The target is an acylphosphatase from Alphaproteobacteria: MISDITTFSIEVKGRVQGVGYRAWVEKTAKNFDLVGWVMNCEDKSVRIKISGKKKNIKMFLIECYKGPIFSNVQDVKANETSFKKFKGFEIRF

The starting antibody Fv, numbered sequentially along each chain, is: VH: QVQLKESGPGLVQPSQTLSLTCTVSGFPDVLSKDNWVRQATGRGLEWMGGVDFFDDTVYNSALKSRLTITRDTSKSQVFLKMHSLQSEDTATYYCARANFIAKGGFYLTDAWGQGTTVTVSS VL: DIQMTQSPASLSASLGETVTIECRASEDIKNRVAWYQQKPGKSPQLLIYNAKTLQTGVPSRFSGSGSGTQYSLKINSLQSEDVASYFCQHIYSEFLTFGGGTKLELK

All structures and effects described here come from computation, and none has been measured in an experiment.

## Round 1: VH position 29

Mutating VH aspartate 29 to asparagine leaves predicted affinity about the same. Asp29, in CDR-H1, has no stable contact, whereas Asn29 hydrogen-bonds to target Tyr65. An exposed hydrogen bond may do little more than replace one to water. The mutation is not kept.

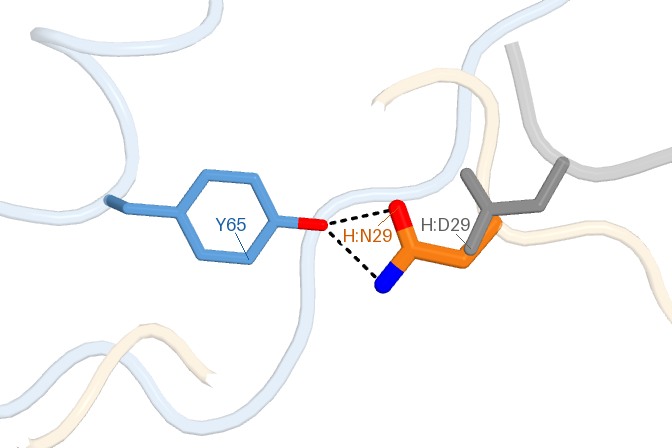
VH aspartate 29 to asparagine beside target Tyr65, with the old side chain gray, the new one orange and the target blue. Only one of the repeated predictions is pictured each time, with dashes for its possible hydrogen bonds; only those that persist from model to model count as bonds in the text.

## Round 2: VH position 54

With VH phenylalanine 54 to leucine, the design is less likely to bind, by the model. Phe54, in CDR-H2, rests against target Phe8, Lys54, Lys58 and Leu61, while the mutant cannot be placed with confidence. Leucine is also hydrophobic, so the broad aromatic face probably matters. Phe54 stays.

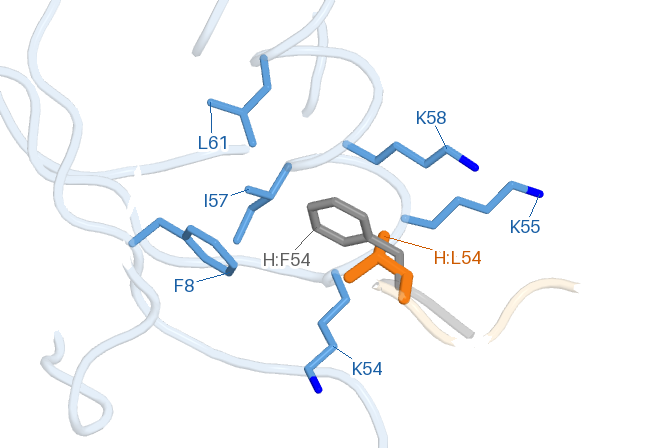
VH phenylalanine 54 to leucine, with target Phe8, Lys54, Lys58 and Leu61.

## Round 3: VH positions 31 and 102

VH leucine 31 to isoleucine and VH alanine 102 to valine together decrease predicted affinity. Both original residues, in CDR-H1 and CDR-H3 respectively, lie against target Tyr65, and the mutant has no reliable binding position. Branching next to the backbone may crowd the tyrosine, though either mutation could be responsible. Both are dropped.

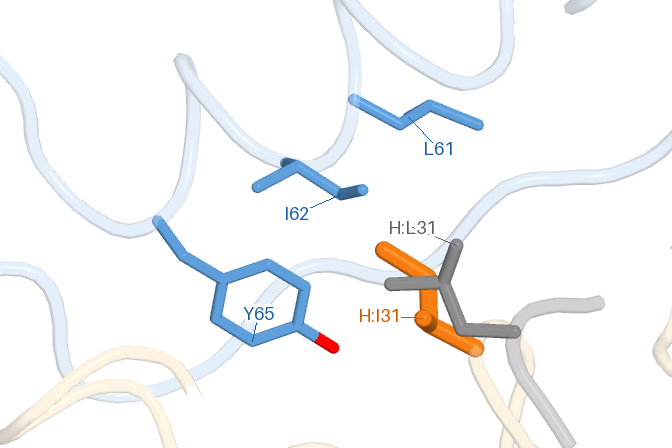
VH leucine 31 to isoleucine, with target Leu61, Ile62 and Tyr65.

## Round 4: VH position 53

Changing VH phenylalanine 53 to tyrosine increases predicted affinity. The CDR-H2 ring keeps its contacts with target Phe8, Lys54 and Glu80, and the added hydroxyl hydrogen-bonds to Glu80. The gain likely comes from giving that carboxylate a partner without sacrificing packing. This becomes the working design.

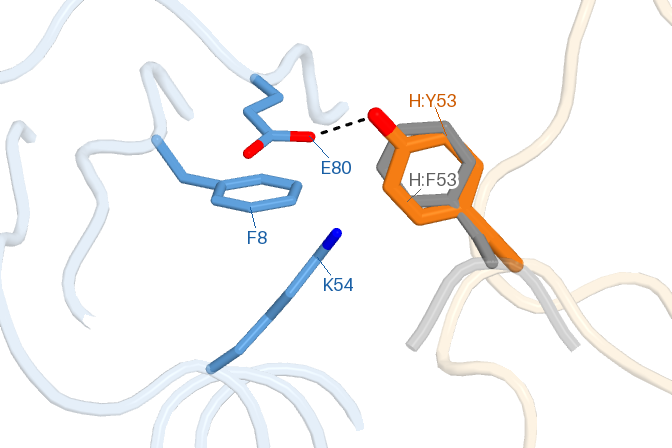
VH phenylalanine 53 to tyrosine, with target Phe8, Lys54 and Glu80.

## Round 5: VH position 108

VH leucine 108 to valine makes no appreciable difference to predicted affinity. Neither side chain at this CDR-H3 position holds a contact with the target, which fits the neutral result. Leu108 is retained.

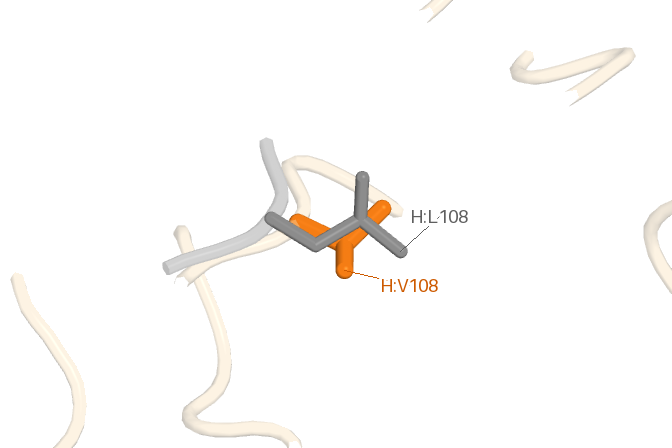
VH leucine 108 to valine, with no target residue close enough to show.

## Round 6: VH positions 32, 58, 105 and 107

This round combines VH serine 32 to alanine, valine 58 to serine, glycine 105 to methionine and tyrosine 107 to leucine. The result is more likely to bind, by the model.

These positions, spread across the VH CDRs, have no lasting target contact before or after. Elsewhere in CDR-H3, Phe100 gains contact with target Ile62 and Ala102 leaves target Tyr65. The loop may be settling into a better fit, but no single mutation can be credited. All four join the working design.

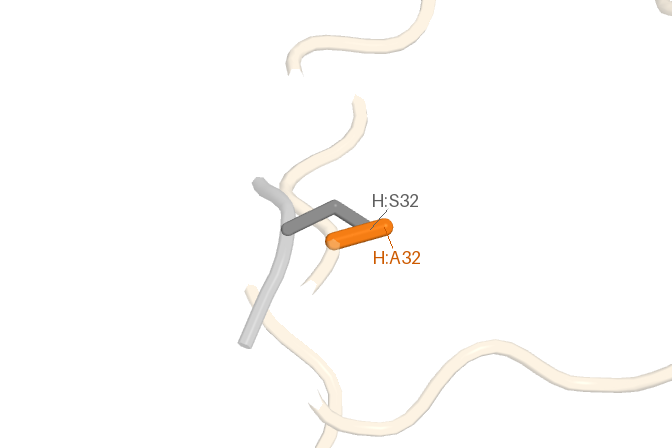
VH serine 32 to alanine, with no target residue within range.

## Round 7: VH positions 30 and 53

Pairing VH valine 30 to leucine with VH tyrosine 53 to glutamine decreases predicted affinity sharply. Leu30, in CDR-H1, keeps valine's contacts with target Phe8 and Ala78 and also reaches Leu61. Gln53, however, only grazes target Lys54, giving up the ring packing and the hydrogen bond to Glu80.

The binder also shifts, so that VH Phe100 loses target Ile62 and VH Ala102 returns to target Tyr65. Losing the ring is the likelier cause, although the larger Leu30 could contribute. Neither mutation is kept.

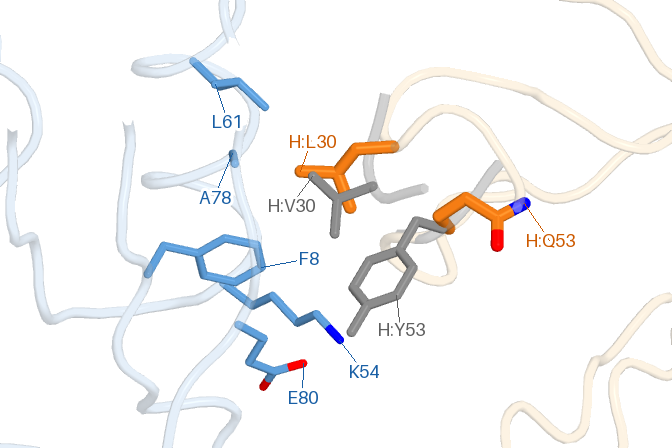
VH valine 30 to leucine and tyrosine 53 to glutamine, with target Phe8, Lys54, Leu61, Ala78 and Glu80.

## Round 8: VH position 33 and VL position 52

With VH lysine 33 to arginine and VL lysine 52 to alanine, predicted affinity increases. Neither position, in CDR-H1 and CDR-L2 respectively, engages the target consistently before or after, so contacts do not explain the gain. Removing a positive charge might help against a lysine-rich target, but the pair is only tested together. Both are carried forward.

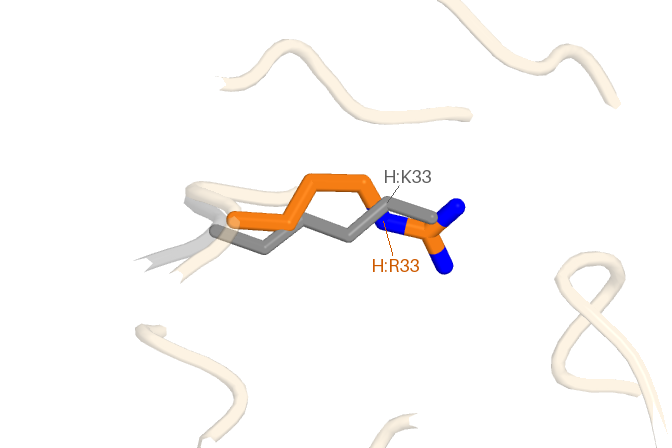
VH lysine 33 to arginine, with no target residue near enough to draw.

## Round 9: VH positions 31, 52, 53 and 54

Here the mutations are VH leucine 31 to tyrosine, aspartate 52 to glutamate, tyrosine 53 to aspartate and phenylalanine 54 to glutamate. The model finds this design far less likely to bind.

In the working design, Leu31 meets target Leu61 and Tyr65, Asp52 forms a salt bridge with target Lys58, and both rings lie against target Phe8. The mutant has no dependable placement. Acids might seem suited to the nearby lysines, but here they replace much of the nonpolar contact surface, which plausibly costs more. The set is discarded.

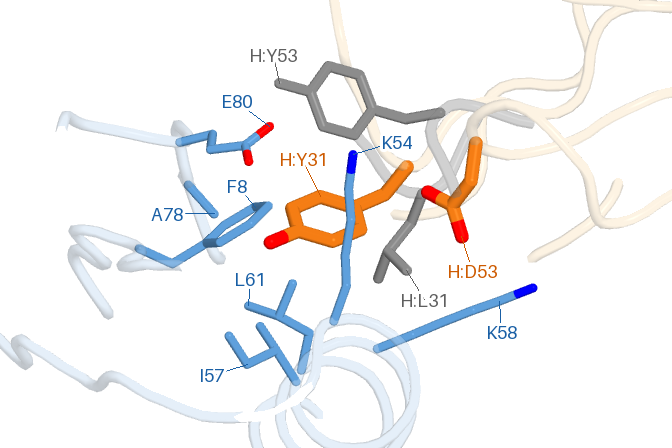
VH leucine 31 to tyrosine and tyrosine 53 to aspartate, overlaid on the working design's pose, with target Phe8, Lys54, Leu61 and Glu80.

## Round 10: VH positions 55 and 103

Predicted affinity decreases with VH aspartate 55 to arginine and VH lysine 103 to methionine. Position 103, in CDR-H3, only brushes target Ile62 either way. Asp55, in CDR-H2, has no stable contact, but Arg55 puts a positive charge beside target Lys54.

VH Arg33 also ends up near target Lys58, and VH Tyr53 loses contact with target Lys54. Charge repulsion is a reasonable explanation, and the working design is unchanged.

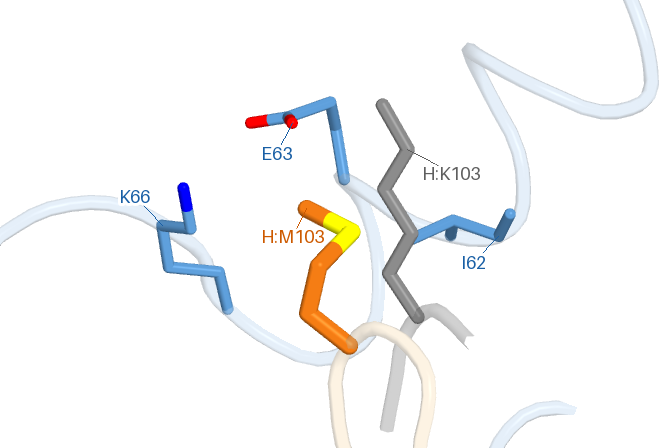
VH lysine 103 to methionine, with target Ile62, Glu63 and Lys66.

## Round 11: VH positions 31 and 53

VH leucine 31 to tryptophan plus VH tyrosine 53 to aspartate makes binding much less likely, by the model. No convincing complex emerges. Tryptophan may be too bulky for leucine's place against target Leu61 and Tyr65, while aspartate removes the ring and would face the like-charged target Glu80. Either could be enough, and both are rejected.

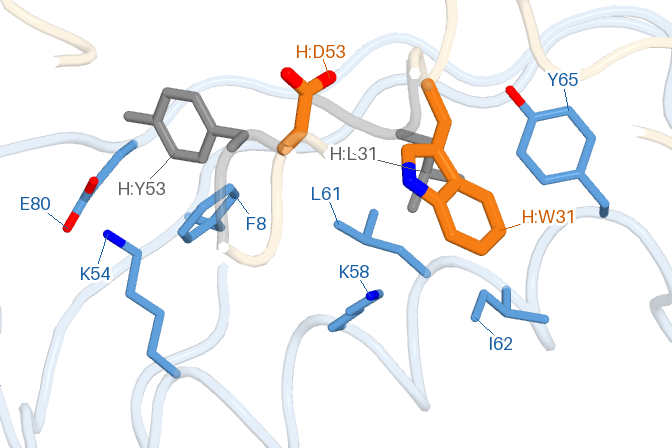
VH leucine 31 to tryptophan and tyrosine 53 to aspartate, overlaid on the working design's pose, with target Phe8, Leu61, Tyr65 and Glu80.

## Round 12: VH position 54

On its own, VH phenylalanine 54 to glutamate causes a large decrease in predicted affinity. Phe54 sits against target Phe8, Lys54 and Lys58, whereas the mutant's position is uncertain. Taken with the leucine result, this suggests that the lysines offer their hydrocarbon stems as a surface for a ring, and that an opposite charge is no substitute. Phe54 remains.

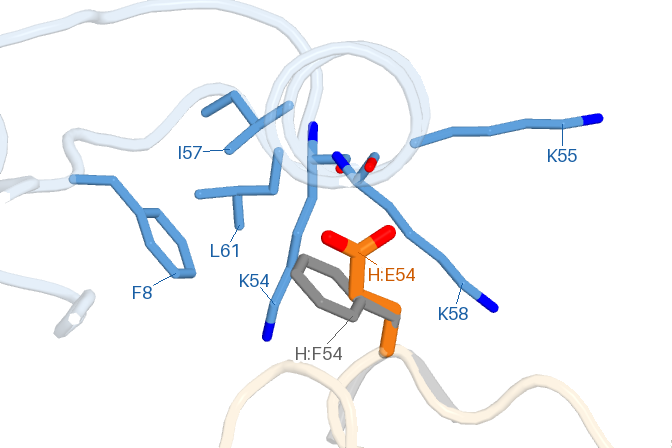
VH phenylalanine 54 to glutamate, overlaid on the working design's pose, with target Phe8, Lys54 and Lys58.

## Round 13: VH positions 98 and 106, VL positions 91 and 94

VH alanine 98 to glutamine and phenylalanine 106 to leucine are combined with VL isoleucine 91 to aspartate and glutamate 94 to serine. Predicted affinity decreases.

None of these CDR-H3 and CDR-L3 positions keeps a target contact in either design, yet the binder shifts. Some may support the loops or the VH–VL pairing, though the contacts give no direct explanation. The mutations are not adopted.

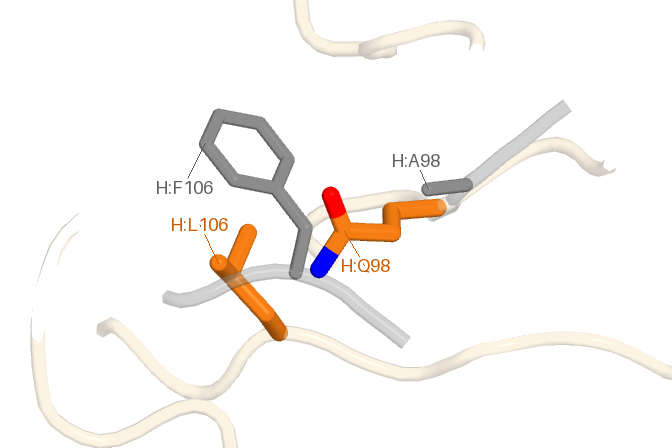
VH alanine 98 to glutamine and phenylalanine 106 to leucine, with no target residue close enough to appear.

## Round 14: VH position 31

Made alone, VH leucine 31 to isoleucine leaves the design far less likely to bind, by the model. Ile31 still touches target Leu61 and Tyr65, and the only new interaction is VH Arg33 approaching target Lys58.

That repulsion and a poorer fit of the branched side chain may both contribute, though the contacts hardly account for so large a loss. Shape seems to matter here even between isomers, and Leu31 stays.

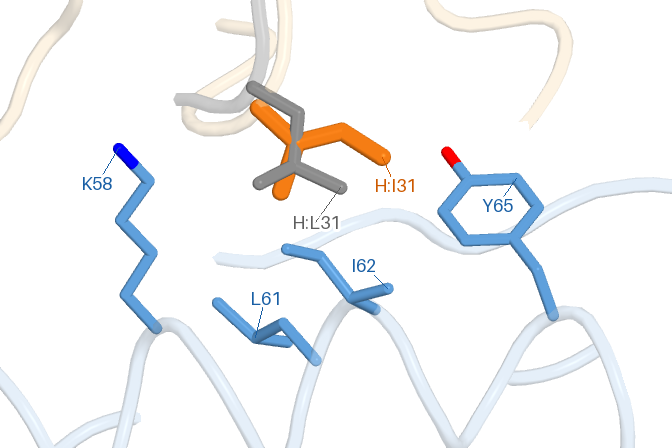
VH leucine 31 to isoleucine, with target Lys58, Leu61, Ile62 and Tyr65.

## Round 15: VH positions 31 and 100

VH leucine 31 to aspartate with VH phenylalanine 100 to tyrosine decreases predicted affinity greatly. Leu31 and Phe100 both contact target Tyr65, along with target Leu61 and Ile62 respectively, and the mutant cannot be positioned reliably. A carboxylate probably suits this hydrophobic patch poorly, while the effect of Tyr100 cannot be separated out. Neither is kept.

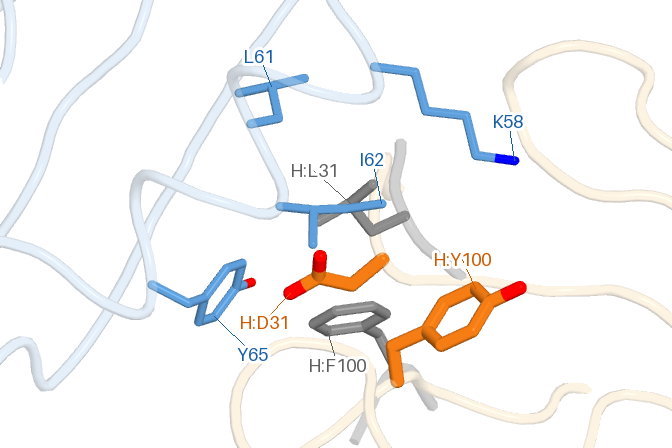
VH leucine 31 to aspartate and phenylalanine 100 to tyrosine, overlaid on the working design's pose, with target Leu61, Ile62 and Tyr65.

## The final design and what the target favors

The best design is the one from round 8. It carries Ala32, Arg33, Tyr53, Ser58, Met105 and Leu107 in VH, and Ala52 in VL. Its interface is modelled with confidence, and its predicted affinity is far higher than at the start.

Its sequence is: VH: QVQLKESGPGLVQPSQTLSLTCTVSGFPDVLARDNWVRQATGRGLEWMGGVDYFDDTSYNSALKSRLTITRDTSKSQVFLKMHSLQSEDTATYYCARANFIAKGMFLLTDAWGQGTTVTVSS VL: DIQMTQSPASLSASLGETVTIECRASEDIKNRVAWYQQKPGKSPQLLIYNAATLQTGVPSRFSGSGSGTQYSLKINSLQSEDVASYFCQHIYSEFLTFGGGTKLELK

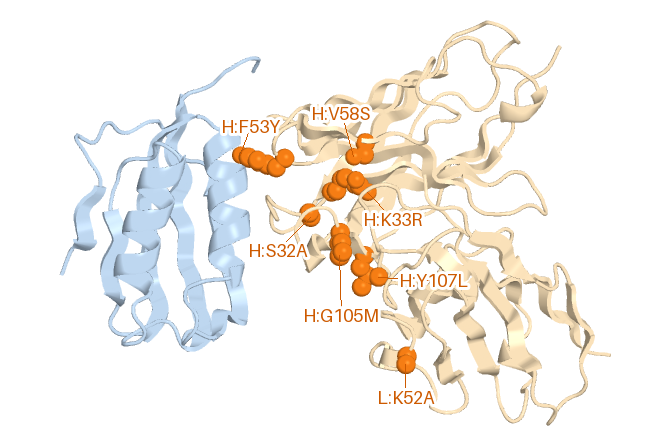
The final complex, with the target pale blue, the binder pale orange and side chains that differ from the start as orange spheres.

The predictions favor an interface carried by VH. Around target Phe8, they favor aromatic rings: tyrosine at VH 53, which also hydrogen-bonds to target Glu80, and phenylalanine at VH 54, against target Lys54 and Lys58. VH Val30 adds nonpolar contact with target Phe8 and Ala78.

On the helical patch of target Leu61, Ile62 and Tyr65, the favored arrangement is leucine at VH 31 with phenylalanine at VH 100. VH Asp52 and Asp56 supply salt bridges to target Lys58, although neither is tested alone.

The predictions argue against replacing the CDR-H2 rings with acids or non-aromatic side chains, changing the shape of VH Leu31, and bringing positive charge near target Lys54 or Lys58. Positions without target contacts also need care, since mutating them can move predicted affinity in either direction.